# Reading a minibinder's interface with the molybdopterin synthase catalytic subunit

A tryptophan, with its broad indole ring, sits on a strand at this site on the catalytic subunit of an animal molybdopterin synthase. The site also includes helices and loops bearing aromatic, aliphatic and charged side chains. All structures and outcomes described here came from computation, with none measured in an experiment.

Target sequence: MFKTYLNEFMLTLTKEKLDVETALKFVVLPTTGGTSIFVGTTRNNFQNRNVVTLFYEAYEPMAKSEMLKISLEAQKKFNVARICIMHRLGEVPIAESSIIIACSSEHRSNAINAVEFLINELKSKVPIWKKEIYAEGDFTWKENPEVFWKC

Starting binder, a helical protein of 91 residues: SAEAFDKAKLKILRFLYWARKNSEKLGLSEELINTIENIMQYMSEDDINIKEIYNKLKGLKEKLLKESPKFKKIADVAEKYRKELAEVAKQ

The predicted pose of the binder on its target:
């Protein structure tokens, strides 16, 4: 389990179920008039098969440092007050949350733009990988077209 | 160019992470495990450059093949990503 707390950041990698209310309560301050939250959930991806669950792995030393870097950049660029990023590791069943990103700011546009920025930066820079597991028991790593994991 | 490098970097990290996680099953020596860990640590630092990762992947491939022919498939993956970095560097 990994949690990082700065006064204005809550950055979490955890195998435990994510809770949107925790993110909301952390980011809202008396001075913030806008809060934006993104919740990513496991959906039933159908291509001749049903997705049963997702499985997430991370290279945690780098994931931790990269999550902090993108949060610092977002805070500076969008002048947000607080940022919460929670990413679940391990098994994430259908309809459960894999990721929560929450930002608060004085004005709503800054919070909205910061959340979009963080989604994009997380996908491009943070080493967290998703495995889709199908009803038949086979799987695909979505961020890796190679099949070296079957060696 | 920066986007292409970011994408290549995450692919390489996924491969190295897999190899490290499965090192006992794969029969990797301590020297190979340390090599993999050192590359991953370098790639997590600030101020990394593409040529250094290229050279480190070349060294990993060479060590894999020198240690045993059983590592040929893994060495081929390292070589594939070395070539991808060469293509990214050409932009």
């Amino acid at each position: 389990m990994f949690k990082t707390y700065l006064n204005e950041f809550m950055l979490t990698l955890t195998k435990e179920k994510l809770d949107v209310e925790t993110a909301l309560k952390f980011v809202v301050l008396p001075t913030t008039g806008g809060t934006s939250i993104f919740v990513g959930t496991t959906r039933n991806n159908f291509q001749n098969r049903n997705v049963v669950t997702l499985f997430y792995e991370a290279y945690e030393p780098m994931a931790k440092s990269e999550m902090l870097k993108i949060s610092l950049e977002a805070q500076k660029k969008f002048n947000v007050a607080r940022i919460c990023i929670m990413h679940r590791l391990g098994e994430v069943p259908i309809a459960e949350s894999s990721i929560i990103i929450a930002c608060s700011s004085e004005h709503r546009s800054n919070a909205i733009n910061a959340v979009e920025f963080l989604i994009n930066e997380l996908k491009s820079k943070v080493p967290i990988w998703k495995k889709e597991i199908y009803a038949e028991g086979d799987f695909t790593w979505k961020e890796n077209p190679e099949v070296f994991w079957k060696c | 160019s920066a986007e292409a490098f970011d994408k290549a970097k995450l692919k390489i990290l996924r491969f190295l992470y897999w190899a490290r996680k499965n090192s006992e099953k794969l029969g990797l020596s301590e020297e190979l495990i340390n090599t993999i860990e050192n590359i991953m640590q370098y790639m997590s630092e600030d101020d990394i450059n593409i040529k250094e990762i290229y050279n480190k992947l070349k060294g990993l491939k060479e060590k894999l093949l020198k240690e045993s022919p059983k590592f040929k498939k893994i060495a081929d993956v390292a070589e594939k990503y070395r070539k991808e970095l060469a293509e990214v560097a050409k932009q």

At the start, the binder's first helix lay across target Tyr59, Met62, Lys125 and Trp129. Its second helix met Tyr59 and Met62, and its fourth met the loop carrying Phe148. Each trial made replacements in the working design, meaning the best binder so far.

## Trial 1

L10E, L13K, M40L and V77L together were predicted to be very unfavorable for binding. No reliable pose emerged. Binder Leu10 had rested on target Ser124, Lys125 and Pro127, and Leu13 on Tyr59, Met62 and Trp129. Putting charges on this largely nonpolar surface was plausibly costly, although binder Met40 and Val77, against target Tyr59 and Phe148, changed too.

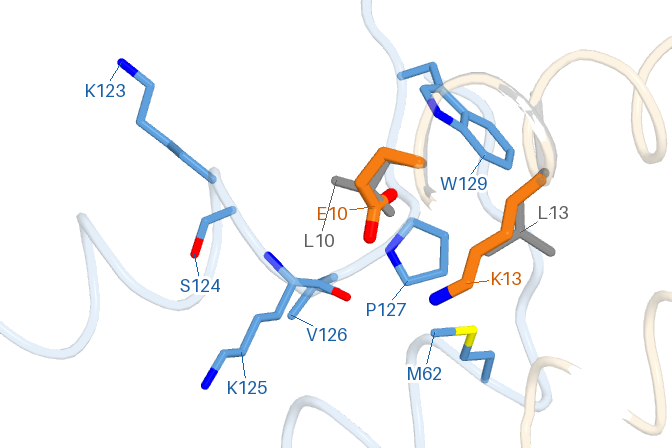
L10E and L13K, laid onto the earlier pose near target Met62, Pro127 and Trp129, with old side chains gray, new ones orange and target residues blue. These views use one predicted model apiece and draw its polar contacts as dashes; some don't hold up in repeat predictions, and the text doesn't count them.

## Trial 2

L13F, Y17F, D46T and K73V marked a large predicted regression from the working design. The complex could not be modelled with confidence. Phenylalanine added bulk at binder position 13 and removed the hydroxyl of Tyr17, both beside target Tyr59 and Trp129. Threonine could not keep binder Asp46's salt bridge to target Lys69. Any of these might have mattered.

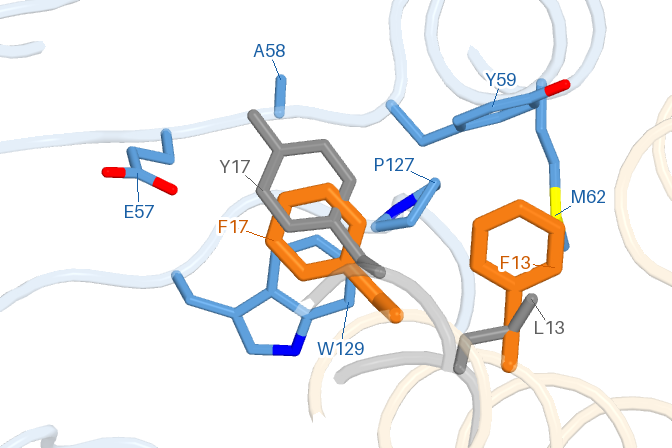
L13F and Y17F near target Glu57, Tyr59, Met62 and Trp129.

## Trial 3

Predicted affinity fell after F15I, Y17L, K73R and Y81F. Binder Leu17 kept target Tyr59 and Trp129 but lost Glu57 and Ala58, and binder Lys80 lost its salt bridge to Glu146. Binder Ile15 and Arg73 gained hydrogen bonds to target Trp149 and Val147, respectively, while Phe81 made no lasting contact. The gains along that target loop apparently did not offset the losses.

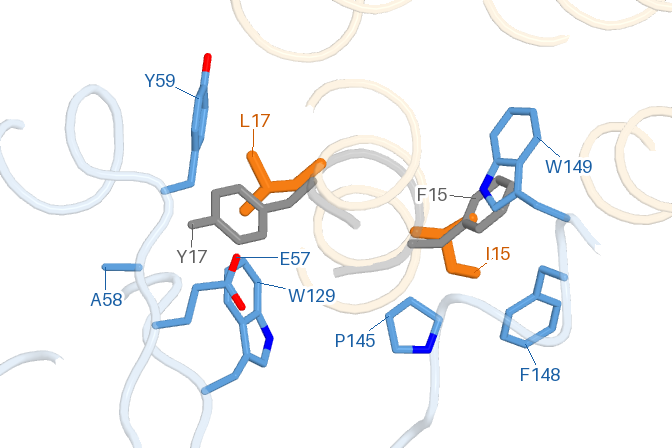
Y17L and F15I with target Glu57, Tyr59, Trp129, Phe148 and Trp149.

## Trial 4

L13E, Y17M, W18Y and Q41F were strongly unfavorable for predicted binding. With no dependable pose, the cause remained uncertain. Glutamate brought charge to binder position 13, methionine removed the ring at 17, and tyrosine shrank the ring that had met target Phe148 and Trp149 from position 18.

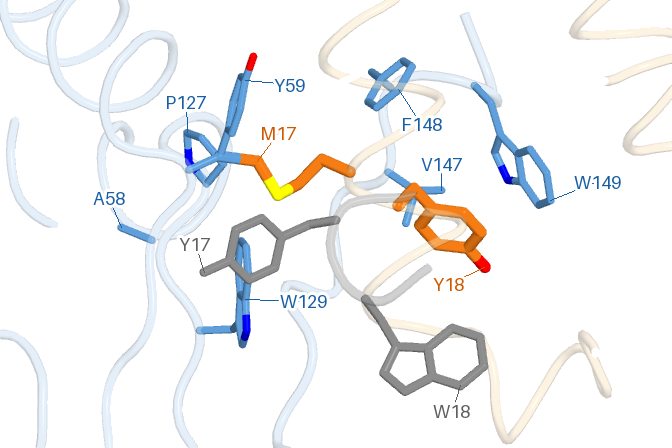
Y17M and W18Y near target Tyr59, Trp129, Phe148 and Trp149.

## Trial 5

L13I, Y17V, K21V and M43A were a step back in the predictions. Binder Ile13 retained leucine's partners, and Ala43, like methionine, only grazed target Met62. However, binder Val17 reached just Tyr59, and Val21 gave up the salt bridge to target Glu57. Losing hold of Glu57 and loosening the cover over Trp129 seemed the likelier causes.

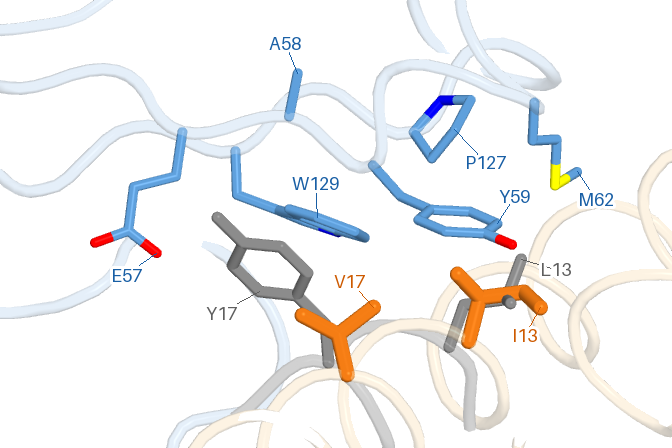
L13I and Y17V with target Glu57, Tyr59, Met62 and Trp129.

## Trial 6

Modelled affinity was roughly maintained with I74F. Neither side chain at this fourth-helix position touched the target steadily. Elsewhere, binder Leu26 gained target Trp149 while binder Trp18 lost Cys151. The replacement was not kept.

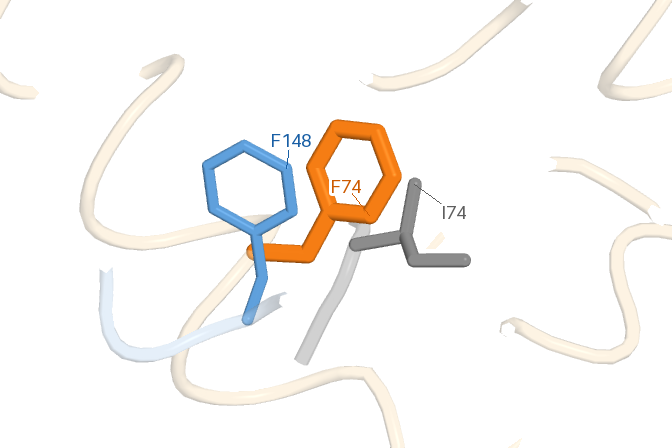
I74F with target Phe148.

## Trial 7

M40F was predicted to be highly unfavorable for binding. Both methionine and phenylalanine at this second-helix position lay against target Tyr59, so the contacts did not explain the drop. Perhaps a rigid ring fitted less well than a flexible chain.

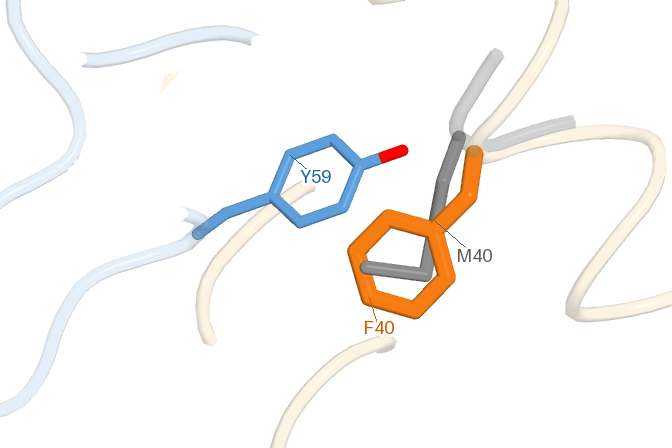
M40F beside target Tyr59.

## Trial 8

L10V represented a predicted regression. Binder Val10 kept target Lys125 and picked up Trp129, but lost Ser124 and Pro127. Valine is shorter and branches nearer the backbone, so it probably filled this space less well than leucine.

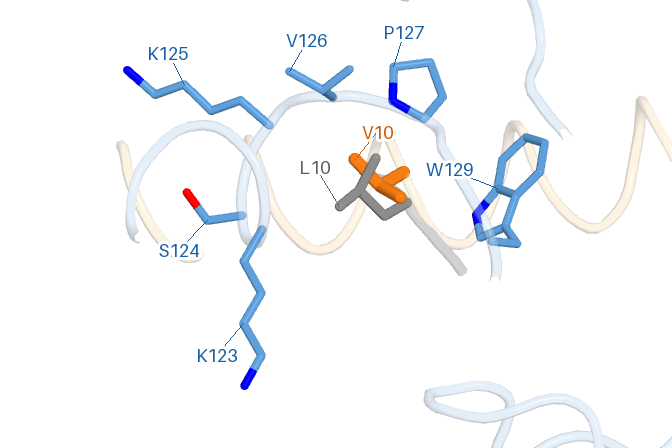
L10V with target Ser124, Lys125, Pro127 and Trp129.

## Trial 9

Predicted affinity rose with D6M. Binder Asp6, on the first helix, had leaned on target Lys125 without forming a salt bridge, and Met6 kept that partner. Lysine has a long hydrocarbon stem, which methionine may suit better. Binder Lys9 and Ser44 also gained target Met62 and Pro61, respectively, while Leu10 lost Ser124. This became the working design.

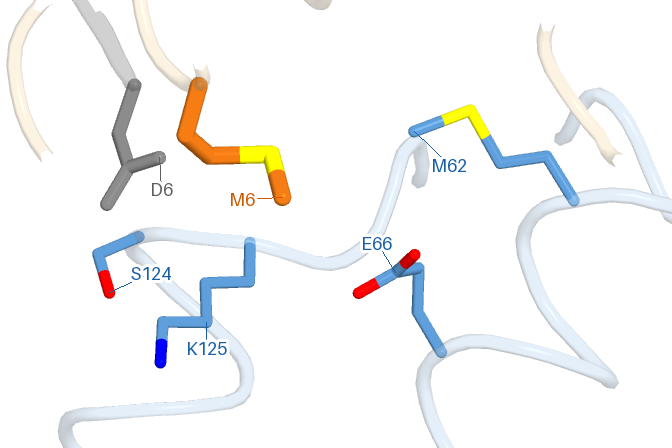
D6M with target Met62, Ser124 and Lys125.

## Trial 10

L10S, R14N and L26V were very unfavorable in the binding prediction. No credible pose was found. Binder Leu10 had covered target Lys125 and Pro127, and Arg14 had stretched across Trp129, Trp141 and Asn144. Shorter polar residues probably left those surfaces bare, though the trial could not separate their effects.

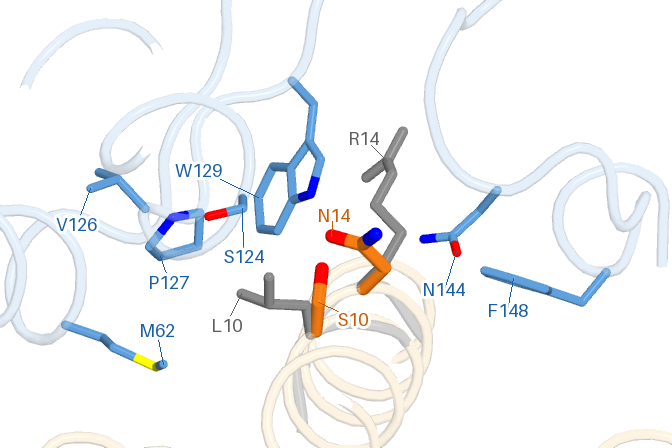
R14N and L10S, laid onto the earlier pose near target Pro127, Trp129 and Asn144.

## Trial 11

M43Q, D46F and N49T were a predicted improvement on the working design. In the loop after the binder's second helix, Phe46 traded a salt bridge with target Lys69 for packing against Leu68 and Lys69. Binder Gln43 still only brushed Met62, and Thr49 stayed clear. Elsewhere, binder Tyr17 gained a hydrogen bond to target Glu57.

An exposed salt bridge often contributes little, so covering nonpolar surface with a ring was a plausible source of the gain, though D46F was not tested alone. All three replacements were carried forward.

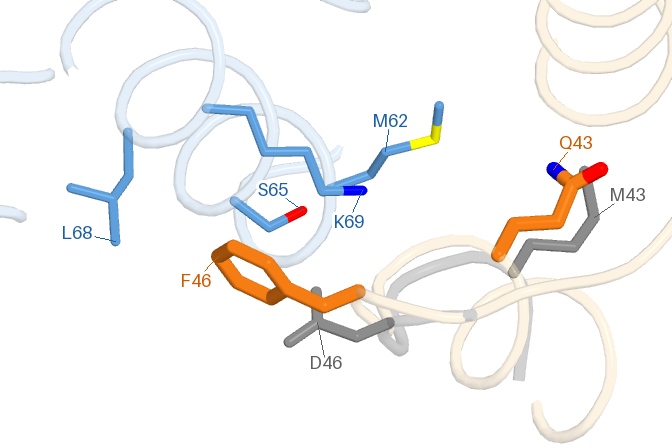
D46F and M43Q with target Met62, Ser65, Leu68 and Lys69.

## Trial 12

Computed affinity dropped sharply after M6D, R14W, E45Q and F46R. The binder had no trustworthy pose. The set undid the helpful Met6, put a bulky ring where binder Arg14 had met target Trp129, and placed a positive charge at position 46, beside target Lys69. Repulsion and crowding were both possible.

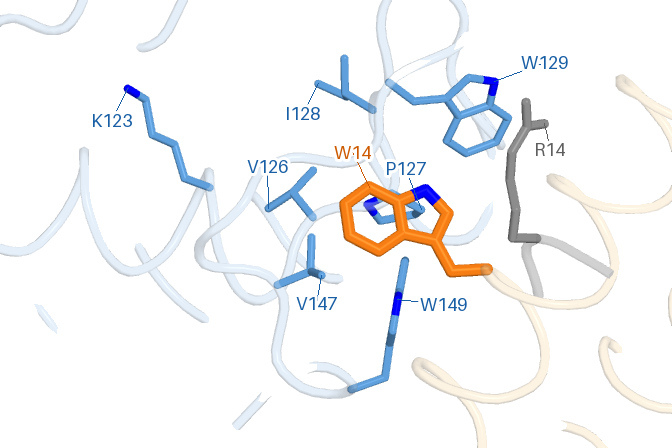
R14W near target Pro127, Trp129 and Trp149.

## Trial 13

K21F, Q41Y and E45L were predicted to harm binding greatly. The pose was too uncertain to interpret. Binder Lys21 had no steady contact in this working design, while Gln41 and Glu45 made backbone hydrogen bonds to target Tyr59 and Lys69. Such bonds can survive a side-chain change, so the old contacts gave no clear explanation.

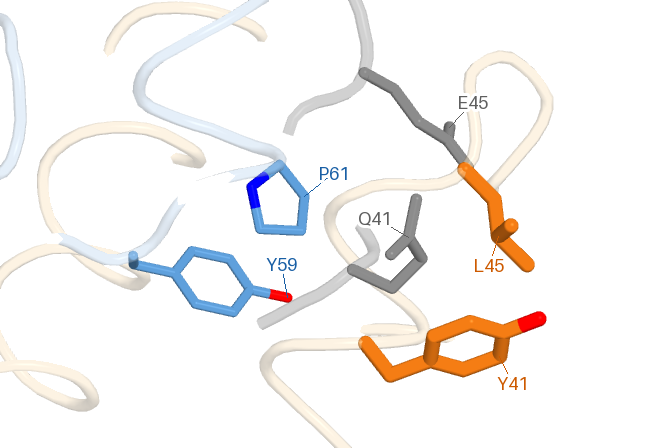
Q41Y and E45L near target Tyr59 and Pro61.

## Trial 14

I50P brought essentially no predicted change. This position in the binder's third helix made no lasting target contact before or after. Proline often disrupts helices, but may have been tolerated so near this helix's start. It was not retained.

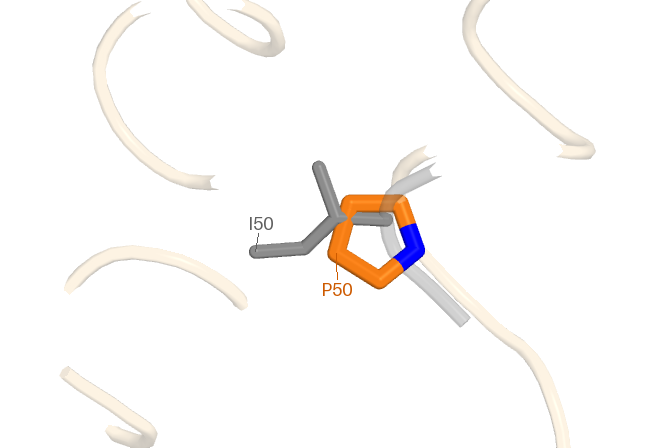
I50P, with no target residue close enough to be drawn.

## Trial 15

Predicted affinity decreased steeply with M40T. Binder Thr40 still touched target Tyr59, and Arg14 gained a salt bridge to Glu57. However, binder Tyr17 and Gln41 lost their hydrogen bonds to target Glu57 and Tyr59, and Ser44 lost Pro61. Together with M40F, this suggested that methionine's length and flexibility helped seat the surrounding interface.

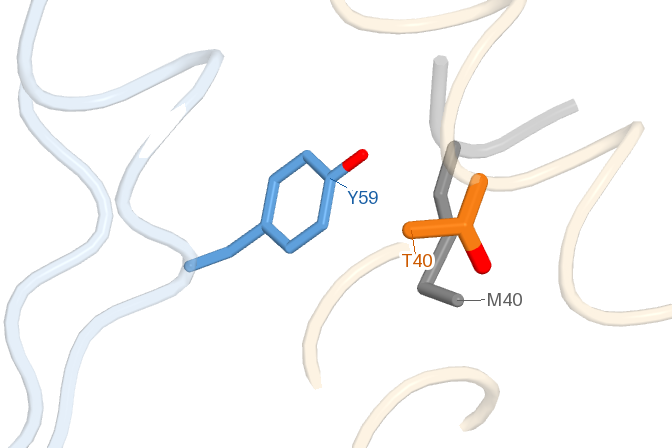
M40T beside target Tyr59.

## Trial 16

L13V, W18E, I74F and D76E together were favorable for predicted binding. Binder Val13 kept target Tyr59 and Met62 but released Pro127 and Trp129. Binder Glu18 lay against Val147 and Trp149, though near the like charge of target Glu57. Binder Phe74 and Glu76 made no steady contact.

Elsewhere, binder Lys80 regained its salt bridge to target Glu146, and Leu26 reached Trp149 as Val77 left it. These shifts may have helped, but the contacts did not clearly explain the gain or single out a replacement. All four were kept.

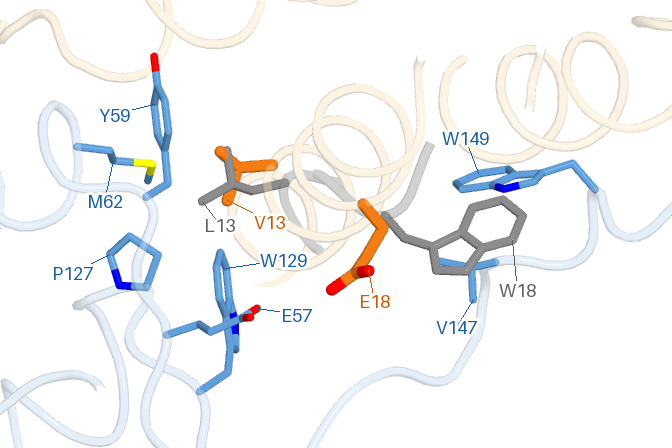
L13V and W18E with target Glu57, Tyr59, Met62, Val147 and Trp149.

## The final design

Trial 16 gave the best design overall, with a confidently modelled interface and predicted binding far better than at the start. It carried D6M, L13V, W18E, M43Q, D46F, N49T, I74F and D76E.

Final sequence: SAEAFMKAKLKIVRFLYEARKNSEKLGLSEELINTIENIMQYQSEFDITIKEIYNKLKGLKEKLLKESPKFKKFAEVAEKYRKELAEVAKQ

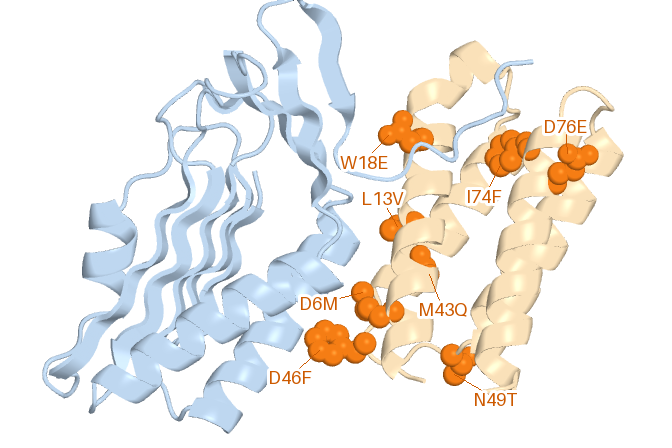
The final complex, with the target pale blue, the binder pale orange and side chains differing from the start shown as orange spheres.

## What this target wants from a binder

The predictions favored a largely nonpolar first-helix face, with binder Met6 against target Lys125, Leu10 over Pro127, and a modest aliphatic residue, leucine or valine, at position 13 against Tyr59 and Met62. They also favored keeping binder Arg14 on target Trp129, and Tyr17 between Tyr59 and Trp129 with a hydrogen bond to Glu57, although these two were only changed alongside other residues.

Further along, the predictions favored binder Met40 against target Tyr59 and, less certainly, Phe46 over Leu68, Lys69 and Leu72. At the edges of the final model, binder Lys21 and Lys80 paired with target Glu57 and Glu146, while Glu18, Ala19 and Leu26 met Trp149. Tryptophan was dispensable at binder position 18.

The clearest replacements to avoid, each predicted to weaken binding on its own, were phenylalanine or threonine at binder position 40 and valine at 10. Evidence from combined replacements also argued against polar residues at 10, charge or an aromatic ring at 13, and arginine at 46.